User: The target is a lactamase from Candidatus Yanofskybacteria: MTITWFGQSCFRIEAKEGSILIDPFSKDIGLKPPRIKDDLVLVTHKHYDHNNTEGADSQTTMIVDGPGEYEKMGMYVRGILSYHDKSKGQERGLNTIYVIKTEDMTMCHMGDFGQDKFEEHQLDDIGDIDILMLPIGGRYTVDYKEAIEVVGQIEPKVVIPMHYKVKDLKIDIDGPDKFIKELGLTPEKVDKYKIAKKNLPAEEVKLIVFNF

The starting minibinder is: MEVYEYEIKGYRVRVEVEEVDGKYRMKSSVYDIETGKYAIRANRTDEDHDETAEELIEKILKQAGVI

Here is the predicted structure of the unmutated complex.
Amino acid sequence: MTITWFGQSCFRIEAKEGSILIDPFSKDIGLKPPRIKDDLVLVTHKHYDHNNTEGADSQTTMIVDGPGEYEKMGMYVRGILSYHDKSKGQERGLNTIYVIKTEDMTMCHMGDFGQDKFEEHQLDDIGDIDILMLPIGGRYTVDYKEAIEVVGQIEPKVVIPMHYKVKDLKIDIDGPDKFIKELGLTPEKVDKYKIAKKNLPAEEVKLIVFNF
Amino acid sequence: MEVYEYEIKGYRVRVEVEEVDGKYRMKSSVYDIETGKYAIRANRTDEDHDETAEELIEKILKQAGVI
């Protein structure tokens, strides 16, 4: 499969069976949104930097915007209810964690996870994860220190930081450097991440950082 | 609980509607009879469905490319 990052929490996963776009954003954040041509669109919560589905073809694109279990074309998605804050959604609302299964790999996209700790049922429902995409930018999500704890709890094979400061982003959040240093792994810098089940790291966690 | 099930163009369509506290939860599927595979399945577990069963059926058939 091929994973592409467009900034913020927006990823495209291109599998044999089809394509998944996660958290398409508004151009108002200062970045260029991708065109929506995908079979599935996942929306983690209702903010303008994660939920711009206007360009989706209602006849060919399935939009998933909440907790549940979903399948299209053999691509499986589980949505797990979580919080965009440390107060059970009272301040910033709800967030959906997505666990995605395709090409015999399991990916987890945390959305704008804002909790300092998982609830036990959330971690149980996430299960074993090959590739983790998690926010690190602070202010509105977990910061780099909290993100390191999330990585330790999930124990993924591959870590992909997201939701951090990049050039032209109008949202005031932290850059990736503190997370990269504190995690203590040498990042692999990529334009697109190509991965197959047989090539997943067997022992040490791999840190993937997209060129932006 | 209400169940809508029928066949169209070689697909078996099933929608299950359950009313919980005045709101609806819906399970939906489009099954390809020839291949023995699901084109679409959905089980949304939060309660905020604004769609009727008939509207959902039309939507999932379009998203599956059946109509």

Where do they meet?

Model: The binder's fourth strand and the following loop pair with the target's backbone at P67, E69, E71 and M73, while its helix lies against target Q59, T61 and M62. Every structure here, and every gain, loss or lack of change, is a computational estimate rather than a measurement.

User: Each candidate edits the best binder so far, the incumbent. A to M at position 42: keep or toss?

Model: Either; predicted binding is about the same, so the incumbent stays. On the strand, A42 rests against target Y70. Methionine also reaches target M62, without evident benefit.

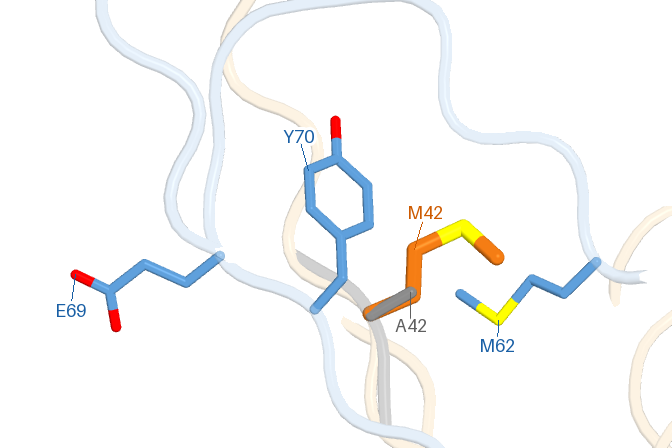
A to M at position 42, with the old side chain gray, the new one orange, and target M62, E69 and Y70 blue. The close-ups each come from a single predicted structure, whose polar contacts are dashed; a bond that most other predictions lack is treated as absent in the text.

User: Does D to K at position 46 reduce the binder's hold?

Model: No, the predicted hold becomes firmer, and this candidate is the new incumbent. D46, in the loop, only grazes target G66 and P67. Lysine finds no stable partner, and binder T45 loses its hydrogen bonds to target P67, so these contacts don't explain the gain.

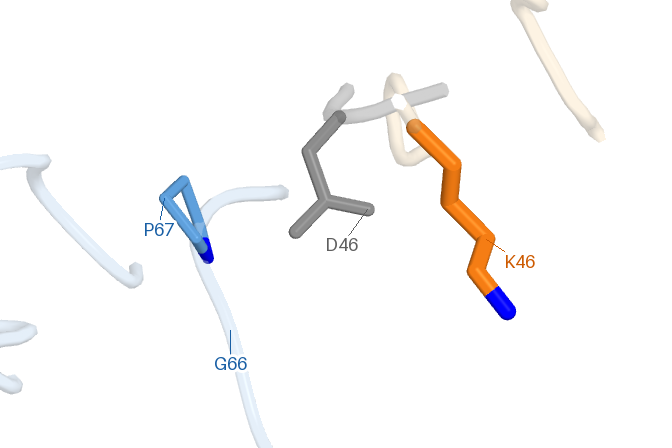
D to K at position 46, beside target G66 and P67.

User: Can I order Q to N at position 63 without losing binding?

Model: No, binding is expected to drop. From the helix, Q63 hydrogen-bonds with target Q59, T61 and K72 and packs against T61 and M62. Asparagine retains only the M62 contact, perhaps because it is one carbon shorter.

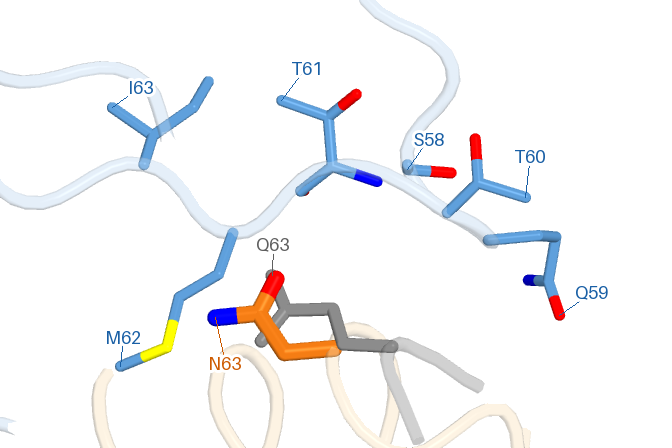
Q to N at position 63, with target S58 through I63.

User: Is binding preserved, improved or reduced following R to P at position 44?

Model: Greatly improved, in the prediction, so P44 joins K46 in the incumbent. Both arginine and proline lean on target Y70, but now binder N43 packs against target E69, and binder T45 regains its hydrogen bonds to target P67. Proline's ring restricts the backbone, which may hold the strand's end in a shape suited to pairing.

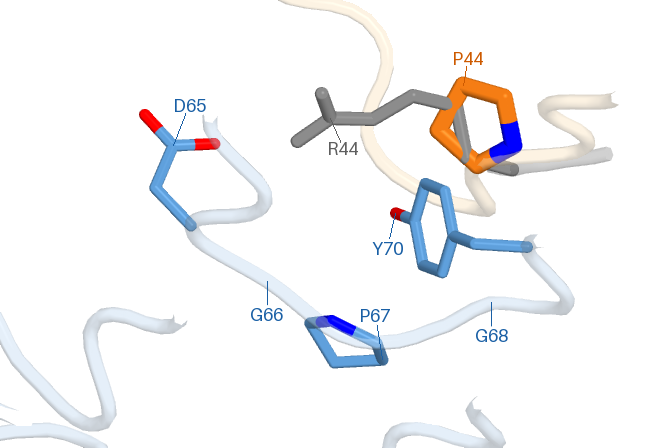
R to P at position 44, with target D65 through G68 and Y70.

User: Good or bad for binding: Q to N at position 63, on this new incumbent?

Model: Bad, with a large predicted loss. Asparagine still hydrogen-bonds to the target's backbone, but gives up glutamine's packing against target T60, T61 and M62 and the bond to K72. Binder N43 also leaves target E69. Hydrogen bonding alone seems insufficient here.

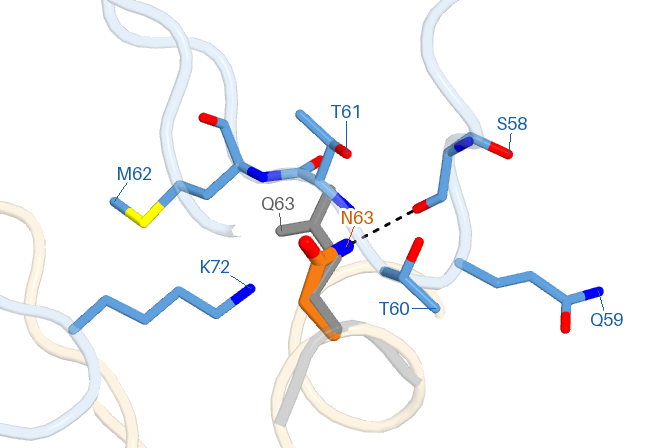
Q to N at position 63, with target S58 through M62 and K72.

User: P to Y at position 44: keep or toss?

Model: Toss; modelled binding worsens. Tyrosine still touches target Y70, and binder R41 gains packing against target E71, but the N43 and T45 contacts that arrived with proline disappear. A bigger ring apparently cannot replace backbone restraint.

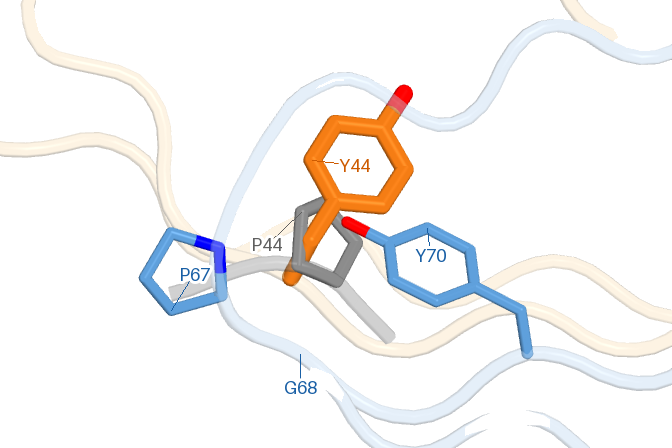
P to Y at position 44, near target P67, G68 and Y70.

User: Does P to V at position 44 loosen the hold?

Model: Yes, the predicted hold is much weaker. Valine usually suits strands and keeps the contact with target Y70, yet it brings the same neighbouring gain and losses as tyrosine. The contacts don't show why its penalty is larger.

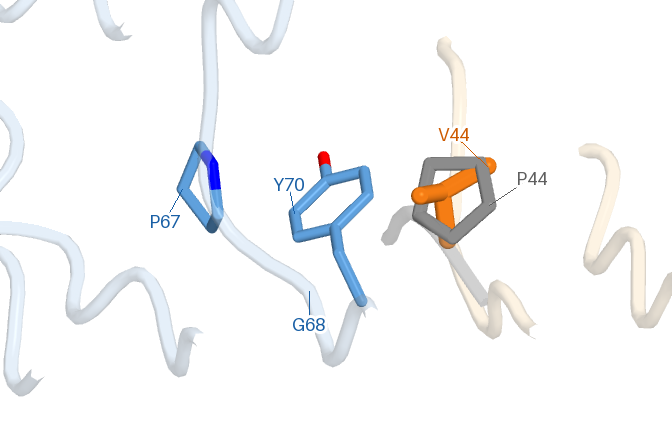
P to V at position 44, near target P67, G68 and Y70.

User: Can I order R to N at position 41 without worrying about binding?

Model: No, binding is expected to fall sharply. R41 holds target E71 through both a backbone hydrogen bond and a salt bridge. With short, neutral asparagine, the binder cannot be placed reliably, so losing the charge pair is only a plausible cause.

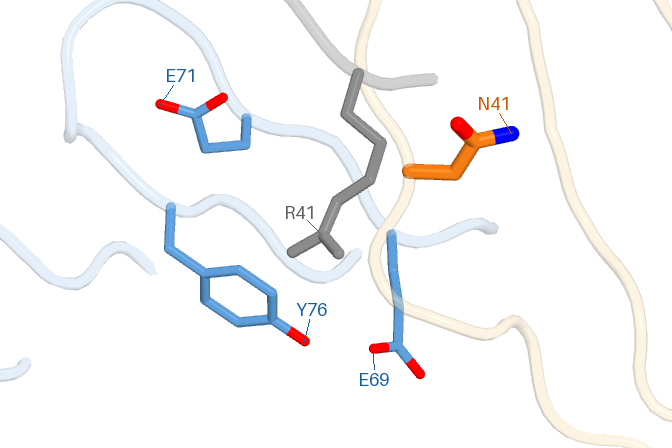
R to N at position 41, with target E69, E71 and Y76.

User: Does A to G at position 42 preserve, improve or reduce binding?

Model: It reduces predicted binding. Alanine's methyl group sits against target Y70, whereas glycine merely brushes E69 and Y70, and binder N43 loses its packing. Glycine probably leaves a gap and loosens the strand.

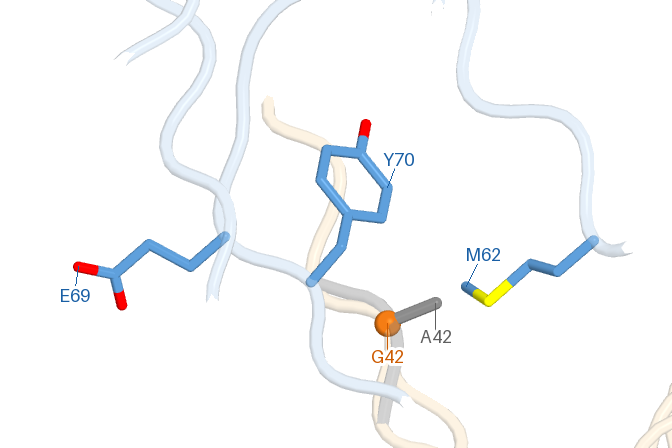
A to G at position 42, with target M62, E69 and Y70.

User: Good or bad for binding: Q to S at position 63?

Model: Very bad, as computed. The hydrogen bonds with target T61 and K72 survive, but those with S58 and Q59 go, along with glutamine's packing. Binder T45 also loses a bond to target P67. Like asparagine, serine seems too short to fill this site.

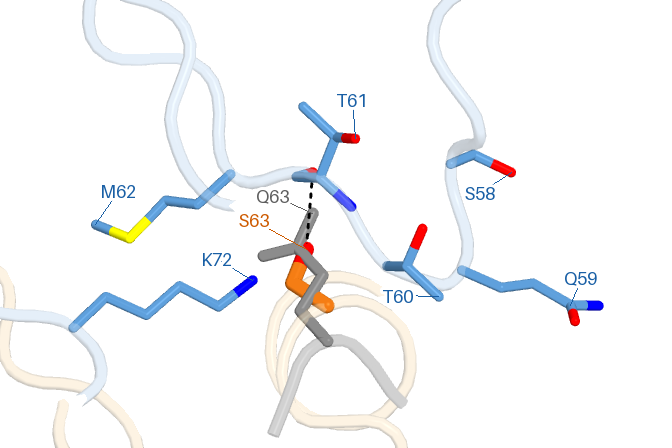
Q to S at position 63, with target S58 through M62 and K72.

User: P to G at position 44: keep or toss?

Model: Toss; predicted binding worsens greatly. Glycine hardly reaches target Y70, and again the binder loses N43's packing and T45's bonds to target P67. This fits the idea that proline organizes its neighbours.

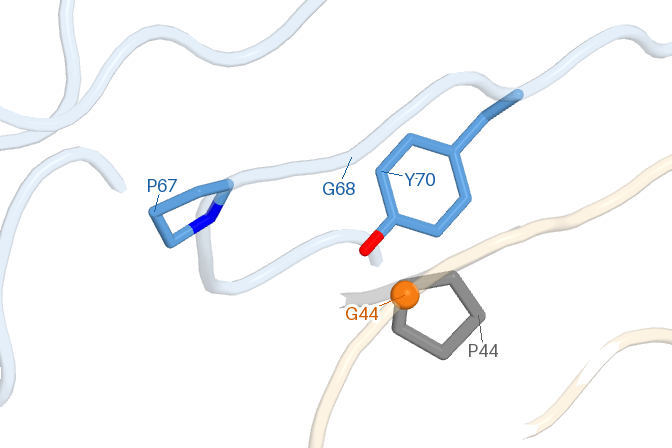
P to G at position 44, near target P67, G68 and Y70.

User: Does I to N at position 40 weaken the hold?

Model: Yes, severely, in the model. On the strand, I40 nestles against target M62 and K72. With asparagine, the binder shifts, the new residue only skims target G68, and binder Q63 loses its bonds to target S58 and K72. Isoleucine likely provides a hydrophobic anchor that a polar amide cannot.

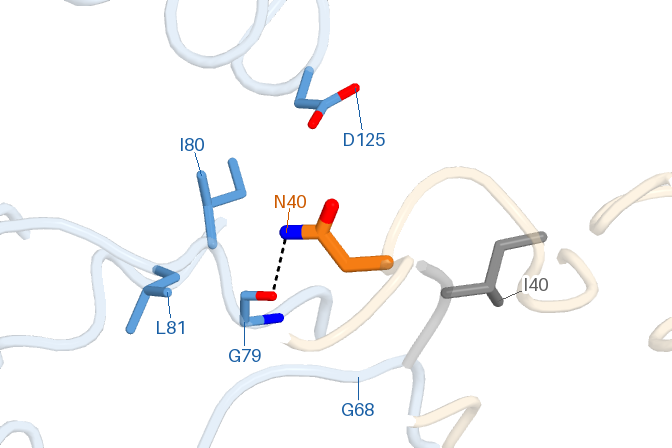
I to N at position 40, with the old binder laid onto the new pose, near target G68, G79, I80, L81 and D125.

User: Can I order A to Y at position 39 and count on keeping binding?

Model: No, a steep drop is predicted. A39 pairs its backbone with target M73, while the tyrosine candidate has no trustworthy docking arrangement. The bulky ring may obstruct that pairing.

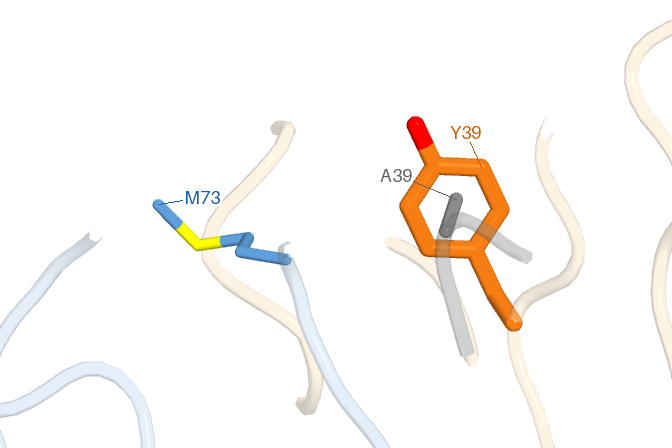
A to Y at position 39, with the candidate laid onto the incumbent's pose beside target M73.

User: Is binding preserved, improved or reduced following K to A at position 62?

Model: Roughly preserved, by prediction, and the incumbent stays. Either residue on the helix touches target Q59, suggesting that lysine's length and charge add little. Binder N43 loses its packing against target E69 here too, so that contact alone is unlikely to decide outcomes.

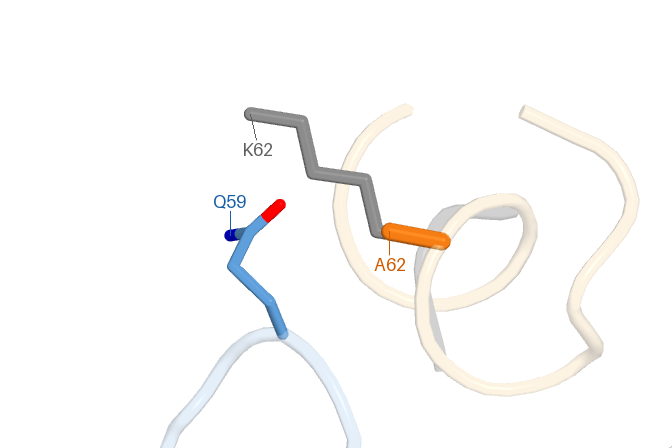
K to A at position 62, beside target Q59.

User: Good or bad for binding: A to N at position 42?

Model: Bad; computed binding is far weaker. Like methionine, asparagine keeps target Y70 and adds M62, and binder R41 gains packing against target E71. Since methionine is tolerated, the likely cost is burying a polar amide against hydrophobic side chains.

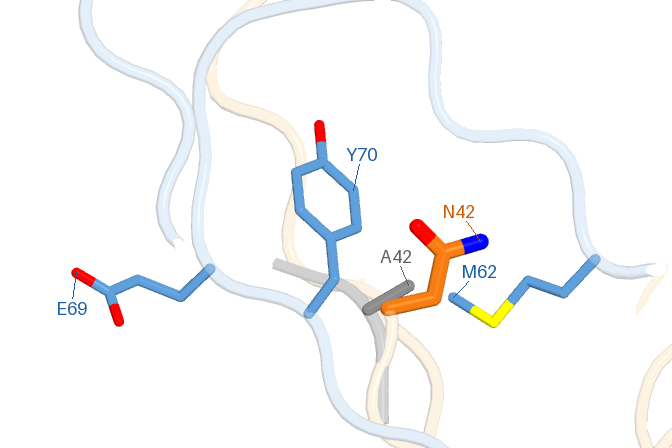
A to N at position 42, with target M62, E69 and Y70.

User: Does R to H at position 41 reduce the hold?

Model: Yes, the modelled hold is greatly reduced. The backbone bond to target E71 remains, but the salt bridge goes, as does binder N43's packing. Histidine is shorter and mostly uncharged, which supports a need for arginine's reach and charge.

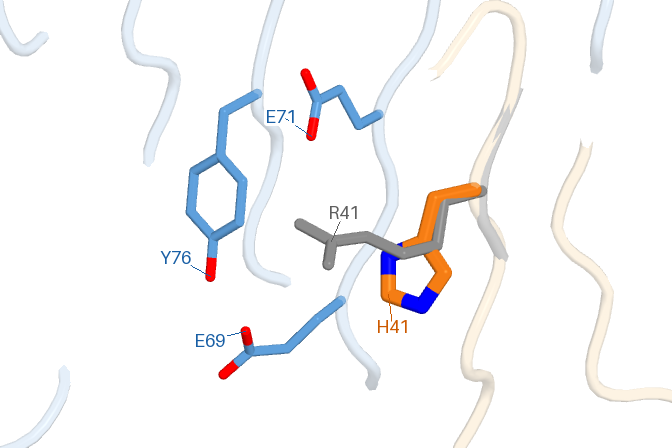
R to H at position 41, with target E69, E71 and Y76.

User: Can I order Y to A at position 38 without sacrificing binding?

Model: No, a large loss is expected. Y38 only lightly touches target E71, M73 and G74, yet alanine leaves the binder's placement uncertain. Those contacts don't account for the loss; the ring might support the binder's own strand.

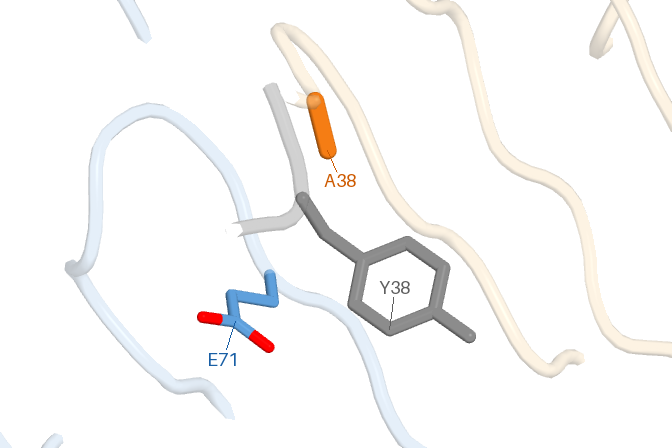
Y to A at position 38, near target E71.

User: Is binding preserved, improved or reduced following A to S at position 39?

Model: Sharply reduced, in the prediction. Where alanine pairs with target M73, serine yields no dependable complex. Small serine and large tyrosine both fare poorly, so bulk cannot be the whole explanation. The position may need to be both small and nonpolar.

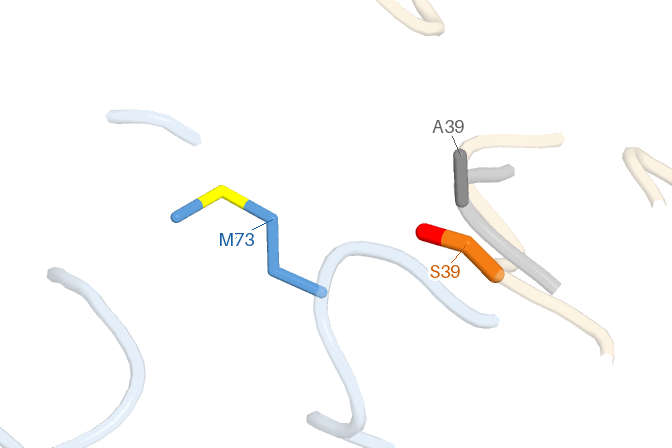
A to S at position 39, with the candidate laid onto the incumbent's pose beside target M73.

User: Which design is best overall?

Model: The incumbent carrying D to K at position 46 and R to P at position 44: MEVYEYEIKGYRVRVEVEEVDGKYRMKSSVYDIETGKYAIRANPTKEDHDETAEELIEKILKQAGVI

It is predicted to bind far better than the start, with a confidently modelled interface. In this complex, binder K46 forms a salt bridge and a hydrogen bond with target D65 and rests against P67, though it also lies near the target's own like-charged K46. Those contacts are not steady when lysine is first introduced, so they explain its benefit only tentatively.

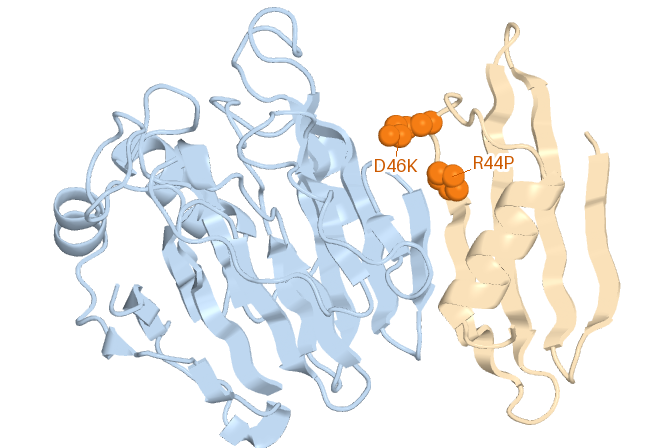
The whole final complex, with the target pale blue, the binder pale orange, and the changed binder side chains P44 and K46 as orange spheres.

User: What does this target want from a binder?

Model: The predictions favor a strand paired along target P67 to M73. On the binder, that means hydrophobic I40 against target M62 and K72, long, positive R41 facing target E71, and nonpolar alanine or methionine at 42 against target Y70. They favor proline at 44, apparently to set up binder T45 for bonding with target P67, and lysine over aspartate at 46. On the helix, Q63 supplies both packing and hydrogen bonds, while position 62 tolerates alanine.

They also favor retaining binder Y38 and A39, despite their sparse side-chain contacts. The edits they argue against are asparagine at 40 or 42, glycine at 42, shorter or neutral residues at 41, shorter ones at 63, and replacing the proline at 44.